Student: The target is L-asparaginase from Xanthomonadales: MNATRQAIAKAMDDSAAAWTAGDLDGFMRLYEDAPTTRYINAHGMVTGYAAIRAAYAPRFSAATGKPMGKLRLELIDVQQLGPQHAFVIGRYHLAQPDGSEATGITTLLFHAHDGQWHIVVDHTS

The starting nanobody, numbered sequentially along its chain, is: QVQLQESGGGLVQAGGSLRLSCAASGSLSSFDTMGWYRQAPGKQRELVAAISSQGGTDYANSVKGRFTISRDNAANTVYLQMNSLKPEDTAVYYCNVSRFGSRGDTEFYWGQGTQVTVSS

Predicted starting complex, target first:
């Protein structure tokens, strides 16, 4: 495993742990803090870090009564496209307290600044 | 598809009150949470108040005791009563409704926002 793959895996693991702990800011640290960062799923596209954070924030609200579940992000493939960009295929696994699990493919474009990798495009199914 | 229509924003002096309304084109009982968020210039959009389908509420610390979220399922409307307004409450206020499946299967809908401006 090369240094880029290791750094991305750690960033993803840290974000998954933050989700599990109910830590919105920790979860969001994986995303690039830029107006051009994008999150895409079956329901549409959200553009901008602030809008993405706002879209996730209700899920972390105590008012939901819905537990976060245990999130694990499996790293399937990392292809470095240049010194500061990598294309990543992953799979999320969200285990609920009742034993059920949700899973799906996530396709991510990462950008690096000073050796720290952040998501600039997230397409998760 | 759900459309959200916000109303009730405007200009108010510090210490005043406003009531925001958010009318949904679909049934509110089908969503896990409904809520109000705000975004001031140069800041991230933040939670103001949320209410669940089960009646549980959550408030930002900065608004506790001053703001009250409520809903009327028969009218498919969510309300935010804002009392004792301060200049720091100035922001665009957004209505949101959400239904949570998995991380990639979350449905969420946002209104276009209504401006609240609190003058000193």

All structures and binding outcomes here are computed, not measured.

What does S98R do to the binder?

Tutor: Ser98, in CDR3, has no consistent contact with the target. With arginine there, predicted affinity is much lower, and no reliable pose emerges. A long, charged side chain may be hard to accommodate here.

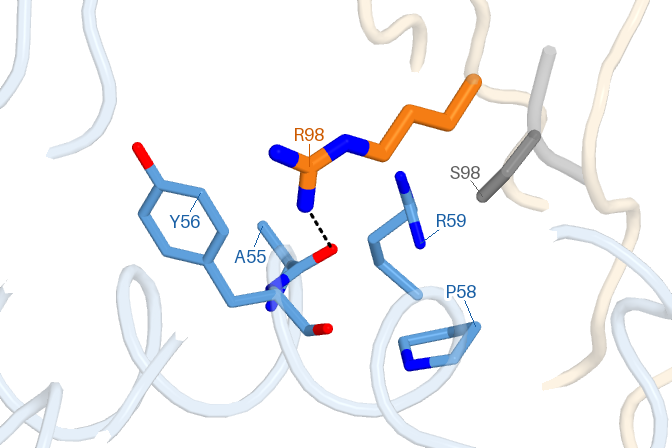
S98R near target Ala55, Tyr56, Pro58 and Arg59, with the old side chain gray, the new one orange and target residues blue. Here and below, any dashes link polar atoms that lie close in one sampled model; only those that persist from model to model count as bonds in the text.

Student: What about F108L?

Tutor: Phe108, also in CDR3, rests against the target's Val46 and Ala55. The variant is predicted to bind worse, and its placement is uncertain. Leucine is still hydrophobic, but may cover that patch less well than a ring.

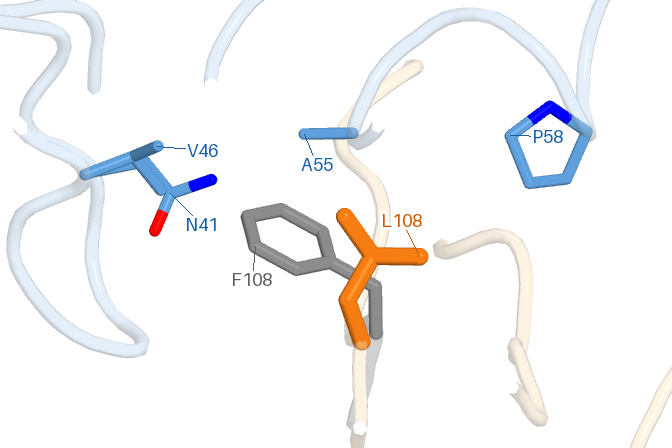
F108L with target Asn41, Val46, Ala55 and Pro58.

Student: And I51P?

Tutor: Ile51, in CDR2, makes no lasting contact with the target. Proline lowers predicted affinity and leaves no dependable pose. It restricts the backbone and removes an amide hydrogen, so it may distort the strand that supports this loop.

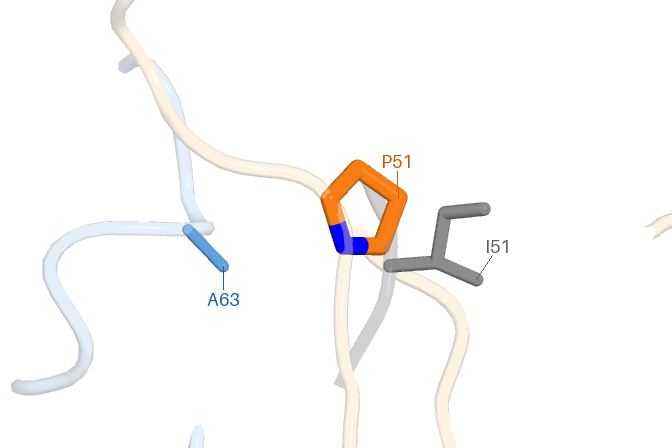
I51P near target Ala63.

Student: What happens with R103Y?

Tutor: Arg103, in CDR3, lies against the target's Phe27, hydrogen-bonds to Tyr31 and forms a salt bridge with Asp122, while its backbone bonds to Tyr39. The variant is predicted to bind better and becomes the template, the design that further substitutions build on.

The pose shifts, and Tyr103 settles among target Trp19, Phe27, Leu71, Tyr92 and Thr124. Binder Gly104 now supplies the backbone bond to Tyr39. This largely aromatic, hydrophobic pocket probably suits a ring well enough to outweigh the lost salt bridge.

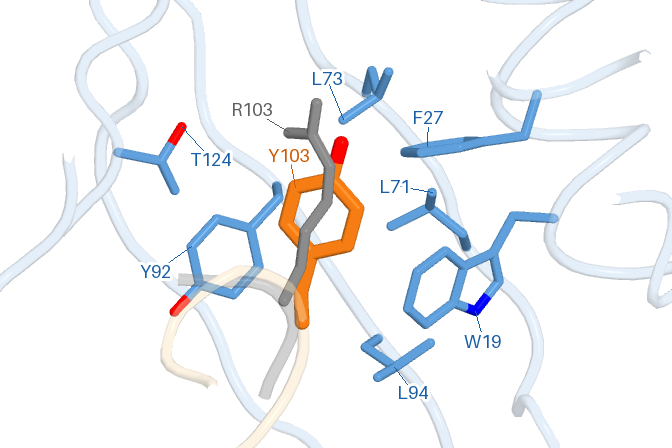
R103Y among target Trp19, Phe27, Leu71, Leu73, Tyr92, Leu94 and Thr124.

Student: How does Y103K/D105T/E107D fare?

Tutor: In the template, Tyr103 occupies that pocket, Asp105 hydrogen-bonds to the target's His43, and Glu107 leans on the same histidine. Predicted affinity falls sharply.

In a shifted pose, Lys103 makes only a backbone bond to target Tyr92, Thr105 touches that tyrosine, and Asp107 both contacts and hydrogen-bonds to His43. Losing the ring from the pocket is a plausible cause, though the substitutions cannot be judged separately.

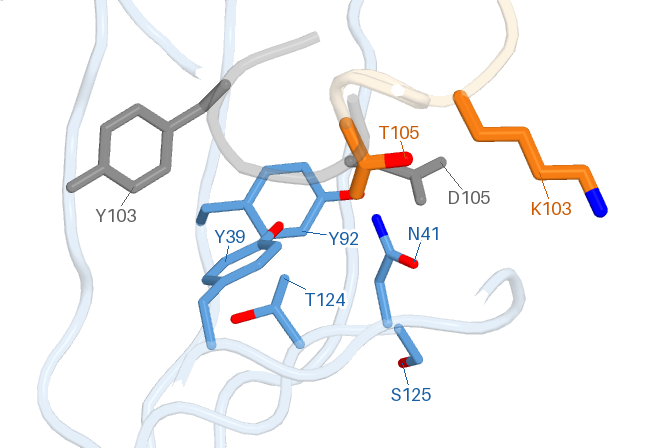
Y103K and D105T, with the old binder laid onto the new pose, near target Tyr39, Asn41, Tyr92 and Thr124.

Student: What does F100W do?

Tutor: Phe100, in CDR3, lies against the target's Pro58, Arg59, Thr64 and Lys66. Tryptophan gives higher predicted affinity, so this is the new template.

Trp100 contacts Arg59 and Thr64. Nearby, binder Ser98 now touches target Pro58, and the backbone of binder Ser102 bonds to Arg59. The broader ring may sit better against the arginine while helping the loop settle.

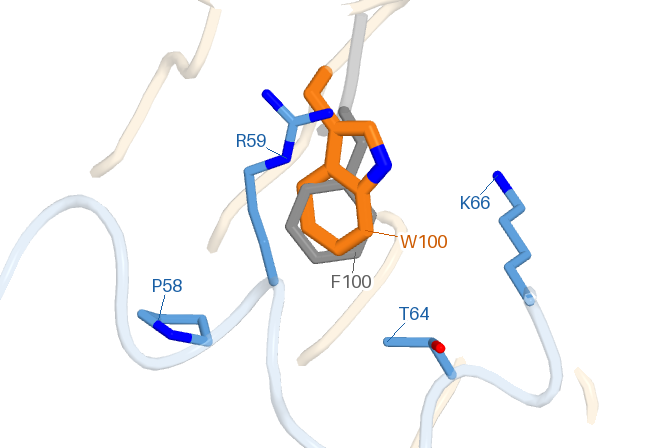
F100W with target Pro58, Arg59, Thr64 and Lys66.

Student: And S98Q?

Tutor: Ser98 now sits against the target's Pro58. The variant is predicted to bind much worse, with no trustworthy pose. Glutamine may be too long for the space its present neighbors leave, but there are no contacts to confirm that.

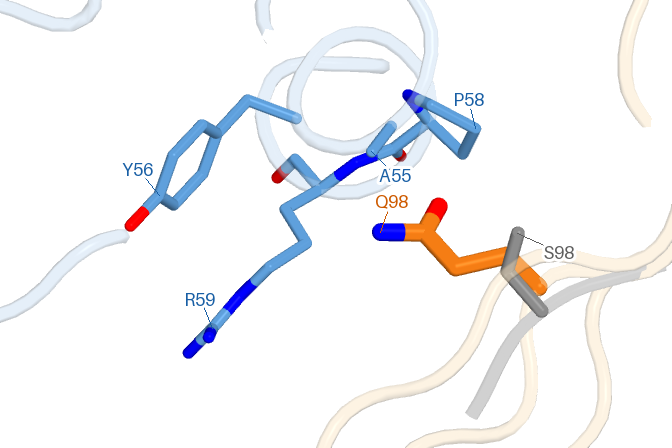
S98Q, laid onto the template's pose, near target Ala55, Tyr56, Pro58 and Arg59.

Student: What about S52H?

Tutor: Ser52, in CDR2, hydrogen-bonds to the backbone of target Ala63 and touches Thr64. Predicted affinity is lower with histidine.

His52 lies against Pro58, Ala63 and Thr64, but the hydrogen bond is gone. Binder Asp58 also loses its hold on target Ala62, and binder Tyr37 leaves Pro58, although binder Thr33 and Trp100 reach it. On this template, the added packing apparently fails to repay those losses.

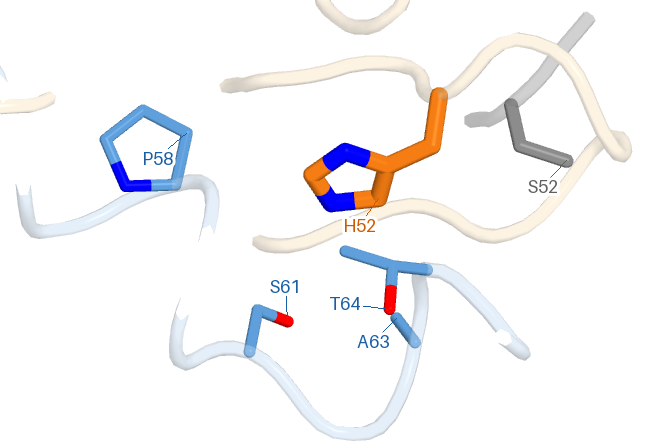
S52H with target Pro58, Ser61, Ala63 and Thr64.

Student: How does T106I turn out?

Tutor: Thr106, in CDR3, bonds through its backbone to the target's Asn41, and both touches and hydrogen-bonds to Arg59. This variant is predicted to bind worse.

Ile106 keeps the Asn41 bond and meets target Tyr56, but has no hydroxyl to offer Arg59. Binder Ser102 loses its bond to that arginine too. Giving up these polar contacts probably costs more than the new packing returns.

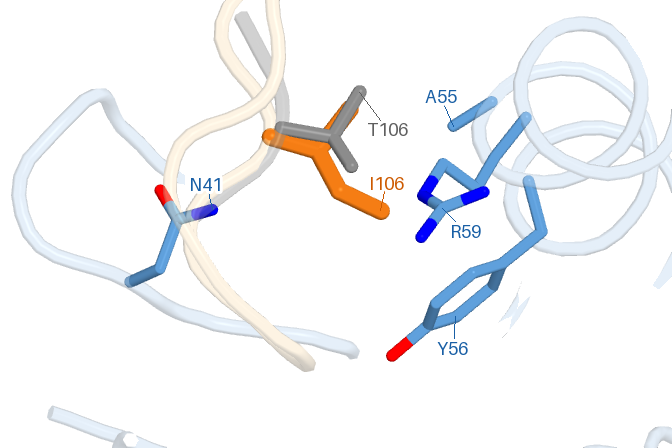
T106I with target Asn41, Ala55, Tyr56 and Arg59.

Student: What happens with T33A?

Tutor: Thr33, in CDR1, rests on the target's Thr64. Alanine brings a large drop in predicted affinity.

Ala33 only grazes target Pro58, binder Ser98 loses contact with that proline, and binder Asp58 lets go of target Ala62. Threonine's branched side chain may brace the binder against this helical stretch in a way a methyl group cannot.

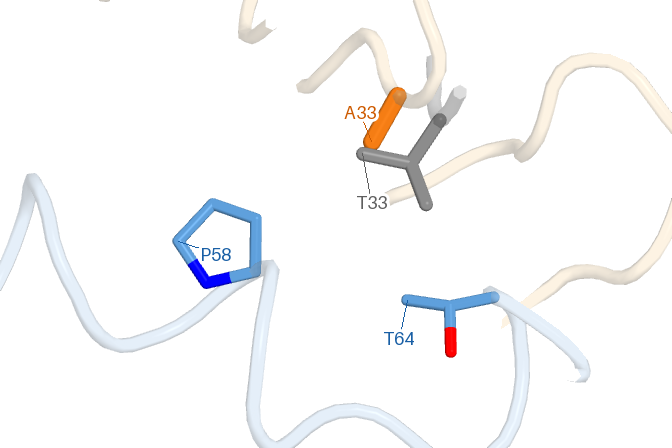
T33A with target Pro58 and Thr64.

Student: What does F108L do on the current template?

Tutor: Phe108 still spans the target's Val46 and Ala55. Predicted affinity is again lower.

This time there is a pose to read: Leu108 keeps Ala55 but loses Val46. Binder Tyr37 also comes away from target Pro58, and binder Asp58 from Ala62. Leucine seems to shrink the hydrophobic contact with too little in return.

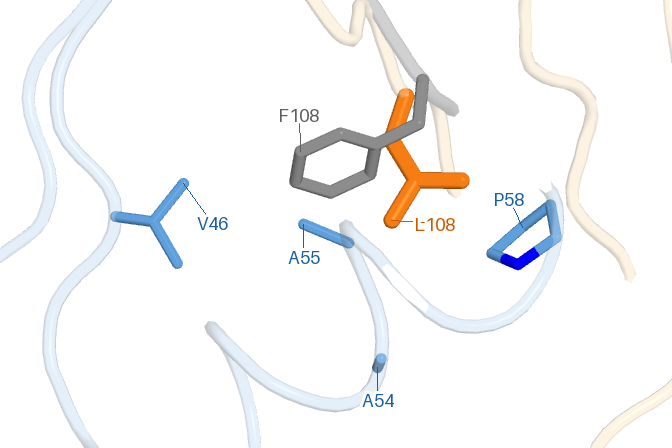
F108L with target Val46, Ala54, Ala55 and Pro58.

Student: And A50E/Y103F/E107L?

Tutor: The binder's Ala50, in CDR2, just brushes target Ser61 and Ala63. Tyr103 fills the aromatic pocket, and Glu107 lies against target His43. The combination is predicted to bind far worse and yields no reliable pose.

A glutamate at 50 might crowd the interface, but the other substitutions could matter as much. This does not show whether Tyr103 needs its hydroxyl.

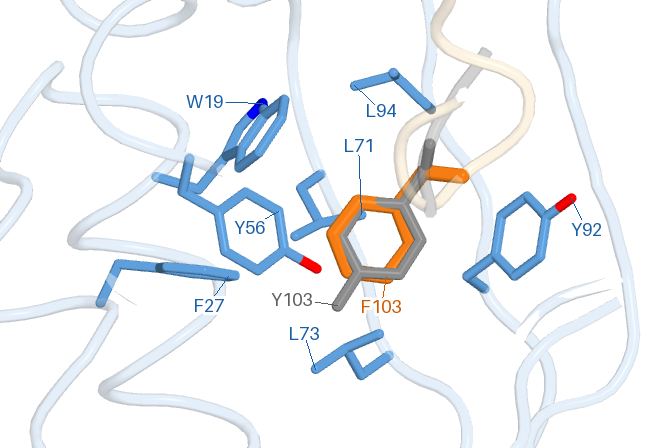
Y103F among target Trp19, Phe27, Tyr56, Leu71, Leu73, Tyr92 and Leu94.

Student: What about D58T?

Tutor: The binder's Asp58, in CDR2, hydrogen-bonds to target Ser61 and the backbone of Ala62, and lies against Ala62 and Ala63. With threonine, predicted affinity is much lower and the pose is unresolved. A neutral, branched side chain probably cannot reproduce the carboxylate's hydrogen bonds.

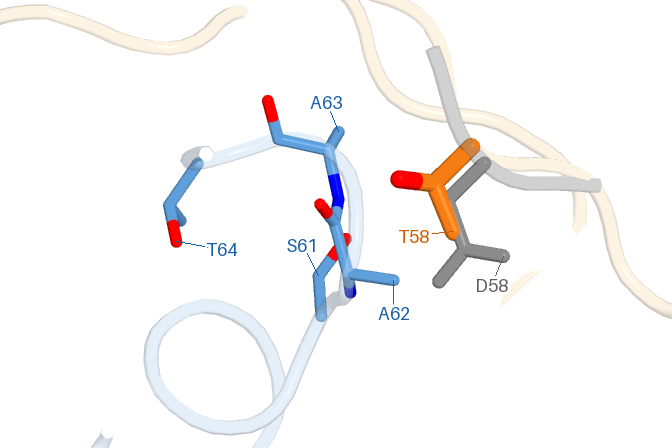
D58T, laid onto the template's pose, near target Ser61, Ala62, Ala63 and Thr64.

Student: How does S52H/S98Q/F108Q fare?

Tutor: Ser52 contacts the target's Ala63 and Thr64, Ser98 touches Pro58, and Phe108 covers Val46 and Ala55. Together, the substitutions are predicted to bind better, and this variant becomes the template.

His52 rests on Ala63 and Thr64, Gln98 hydrogen-bonds to the backbone of Ala55, and Gln108 only skims Val46 and Ala55. Binder Tyr37 gains a bond to the backbone of target Ala54, and binder Thr33 and Trp100 meet Pro58, though binder Asp58 releases Ala62.

S52H and S98Q each lowered predicted affinity alone, so context matters. Perhaps removing the ring at 108 lets Gln98 reach the helix, but no single substitution can take the credit.

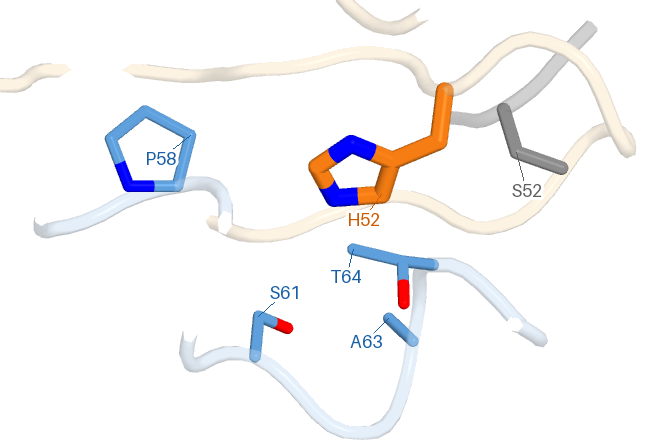
S52H with target Pro58, Ser61, Ala63 and Thr64.

Student: What does T106I do on this template?

Tutor: Here Thr106 makes only its backbone bond to the target's Asn41. Predicted affinity rises, and isoleucine is carried forward in the template.

Ile106 keeps that bond and nestles against target Ala55 and Tyr56, although binder Ser102 again loses its bond to Arg59. Unlike before, the threonine has no hydrogen bond of its own to Arg59 to forfeit, which may explain why hydrophobic packing now pays.

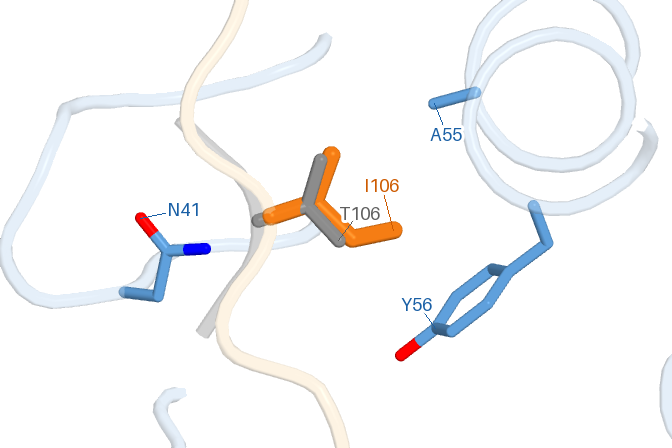
T106I with target Asn41, Ala55 and Tyr56.

Student: And G104Y?

Tutor: Gly104, in CDR3, makes backbone hydrogen bonds to the target's Tyr39 and Asn41. The variant is predicted to bind worse.

Tyr104 touches target Tyr92 and Thr124, but those backbone bonds disappear and binder Tyr103 loses Thr124. Glycine probably lets the loop lie close to the target's strand, whereas an added ring competes with its neighbor.

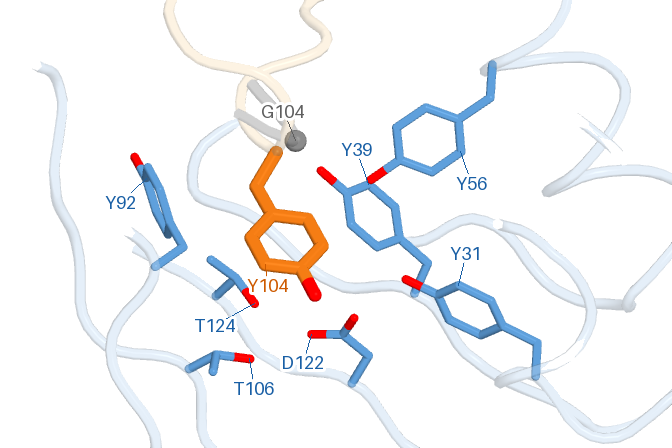
G104Y with target Tyr31, Tyr39, Tyr56, Tyr92, Asp122 and Thr124.

Student: What happens with D105E?

Tutor: Asp105, in CDR3, hydrogen-bonds to the target's His43. Predicted affinity is essentially unchanged, so the template keeps aspartate.

Glu105 makes only glancing contact with target Tyr39, Asn41 and His43. The hydrogen bond may contribute little, or keeping the negative charge may be enough.

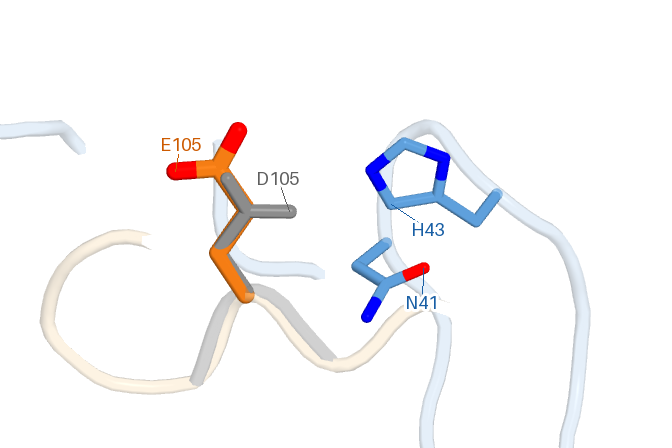
D105E with target Asn41 and His43.

Student: What about D58V?

Tutor: The binder's Asp58 still hydrogen-bonds to target Ser61. Valine is predicted to bind much worse, and no credible pose is found. Its side chain cannot hydrogen-bond at all. Taken with the threonine result, this suggests the carboxylate is an important anchor.

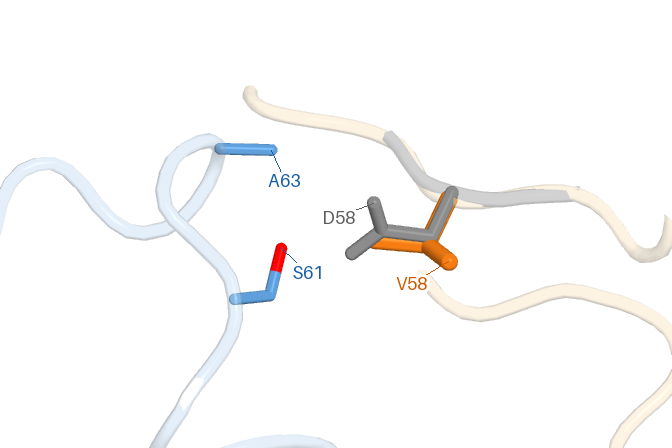
D58V, laid onto the template's pose, near target Ser61 and Ala63.

Student: Which design is best overall?

Tutor: The one carrying S52H/S98Q/F100W/R103Y/T106I/F108Q. It is predicted to bind far better than the starting nanobody, and its interface is modelled with confidence.

Its sequence is: QVQLQESGGGLVQAGGSLRLSCAASGSLSSFDTMGWYRQAPGKQRELVAAIHSQGGTDYANSVKGRFTISRDNAANTVYLQMNSLKPEDTAVYYCNVQRWGSYGDIEQYWGQGTQVTVSS

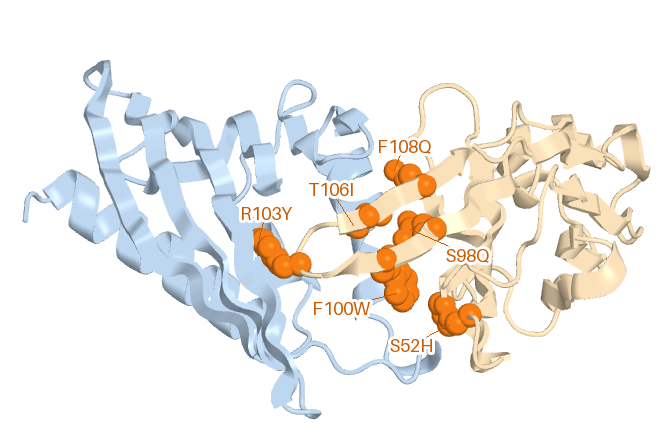
The whole final complex, with the target pale blue, the binder pale orange and side chains that differ from the start as orange spheres.

Student: So what does this target want from a binder?

Tutor: The predictions favor an interface carried mostly by CDR3. They favor tyrosine at binder position 103, in the pocket lined by target Trp19, Phe27, Leu71, Leu73, Tyr92 and Thr124, and tryptophan at 100, against target Pro58, Arg59, Thr64 and Lys66. Glycine at 104 preserves backbone bonds to target Tyr39 and Asn41, while 105 accepts either acidic residue.

Outside CDR3, they favor keeping binder Thr33 against the target's helix and binder Asp58 bonded to target Ser61. The binder's His52, Gln98 and Gln108 are favored as a set, and only with that set does a hydrophobic Ile106 help, resting on target Ala55 and Tyr56.

In the binder, they argue against proline at 51, alanine at 33, threonine or valine at 58, a bulky ring at 104, leucine at 108, and arginine or glutamine introduced alone at 98.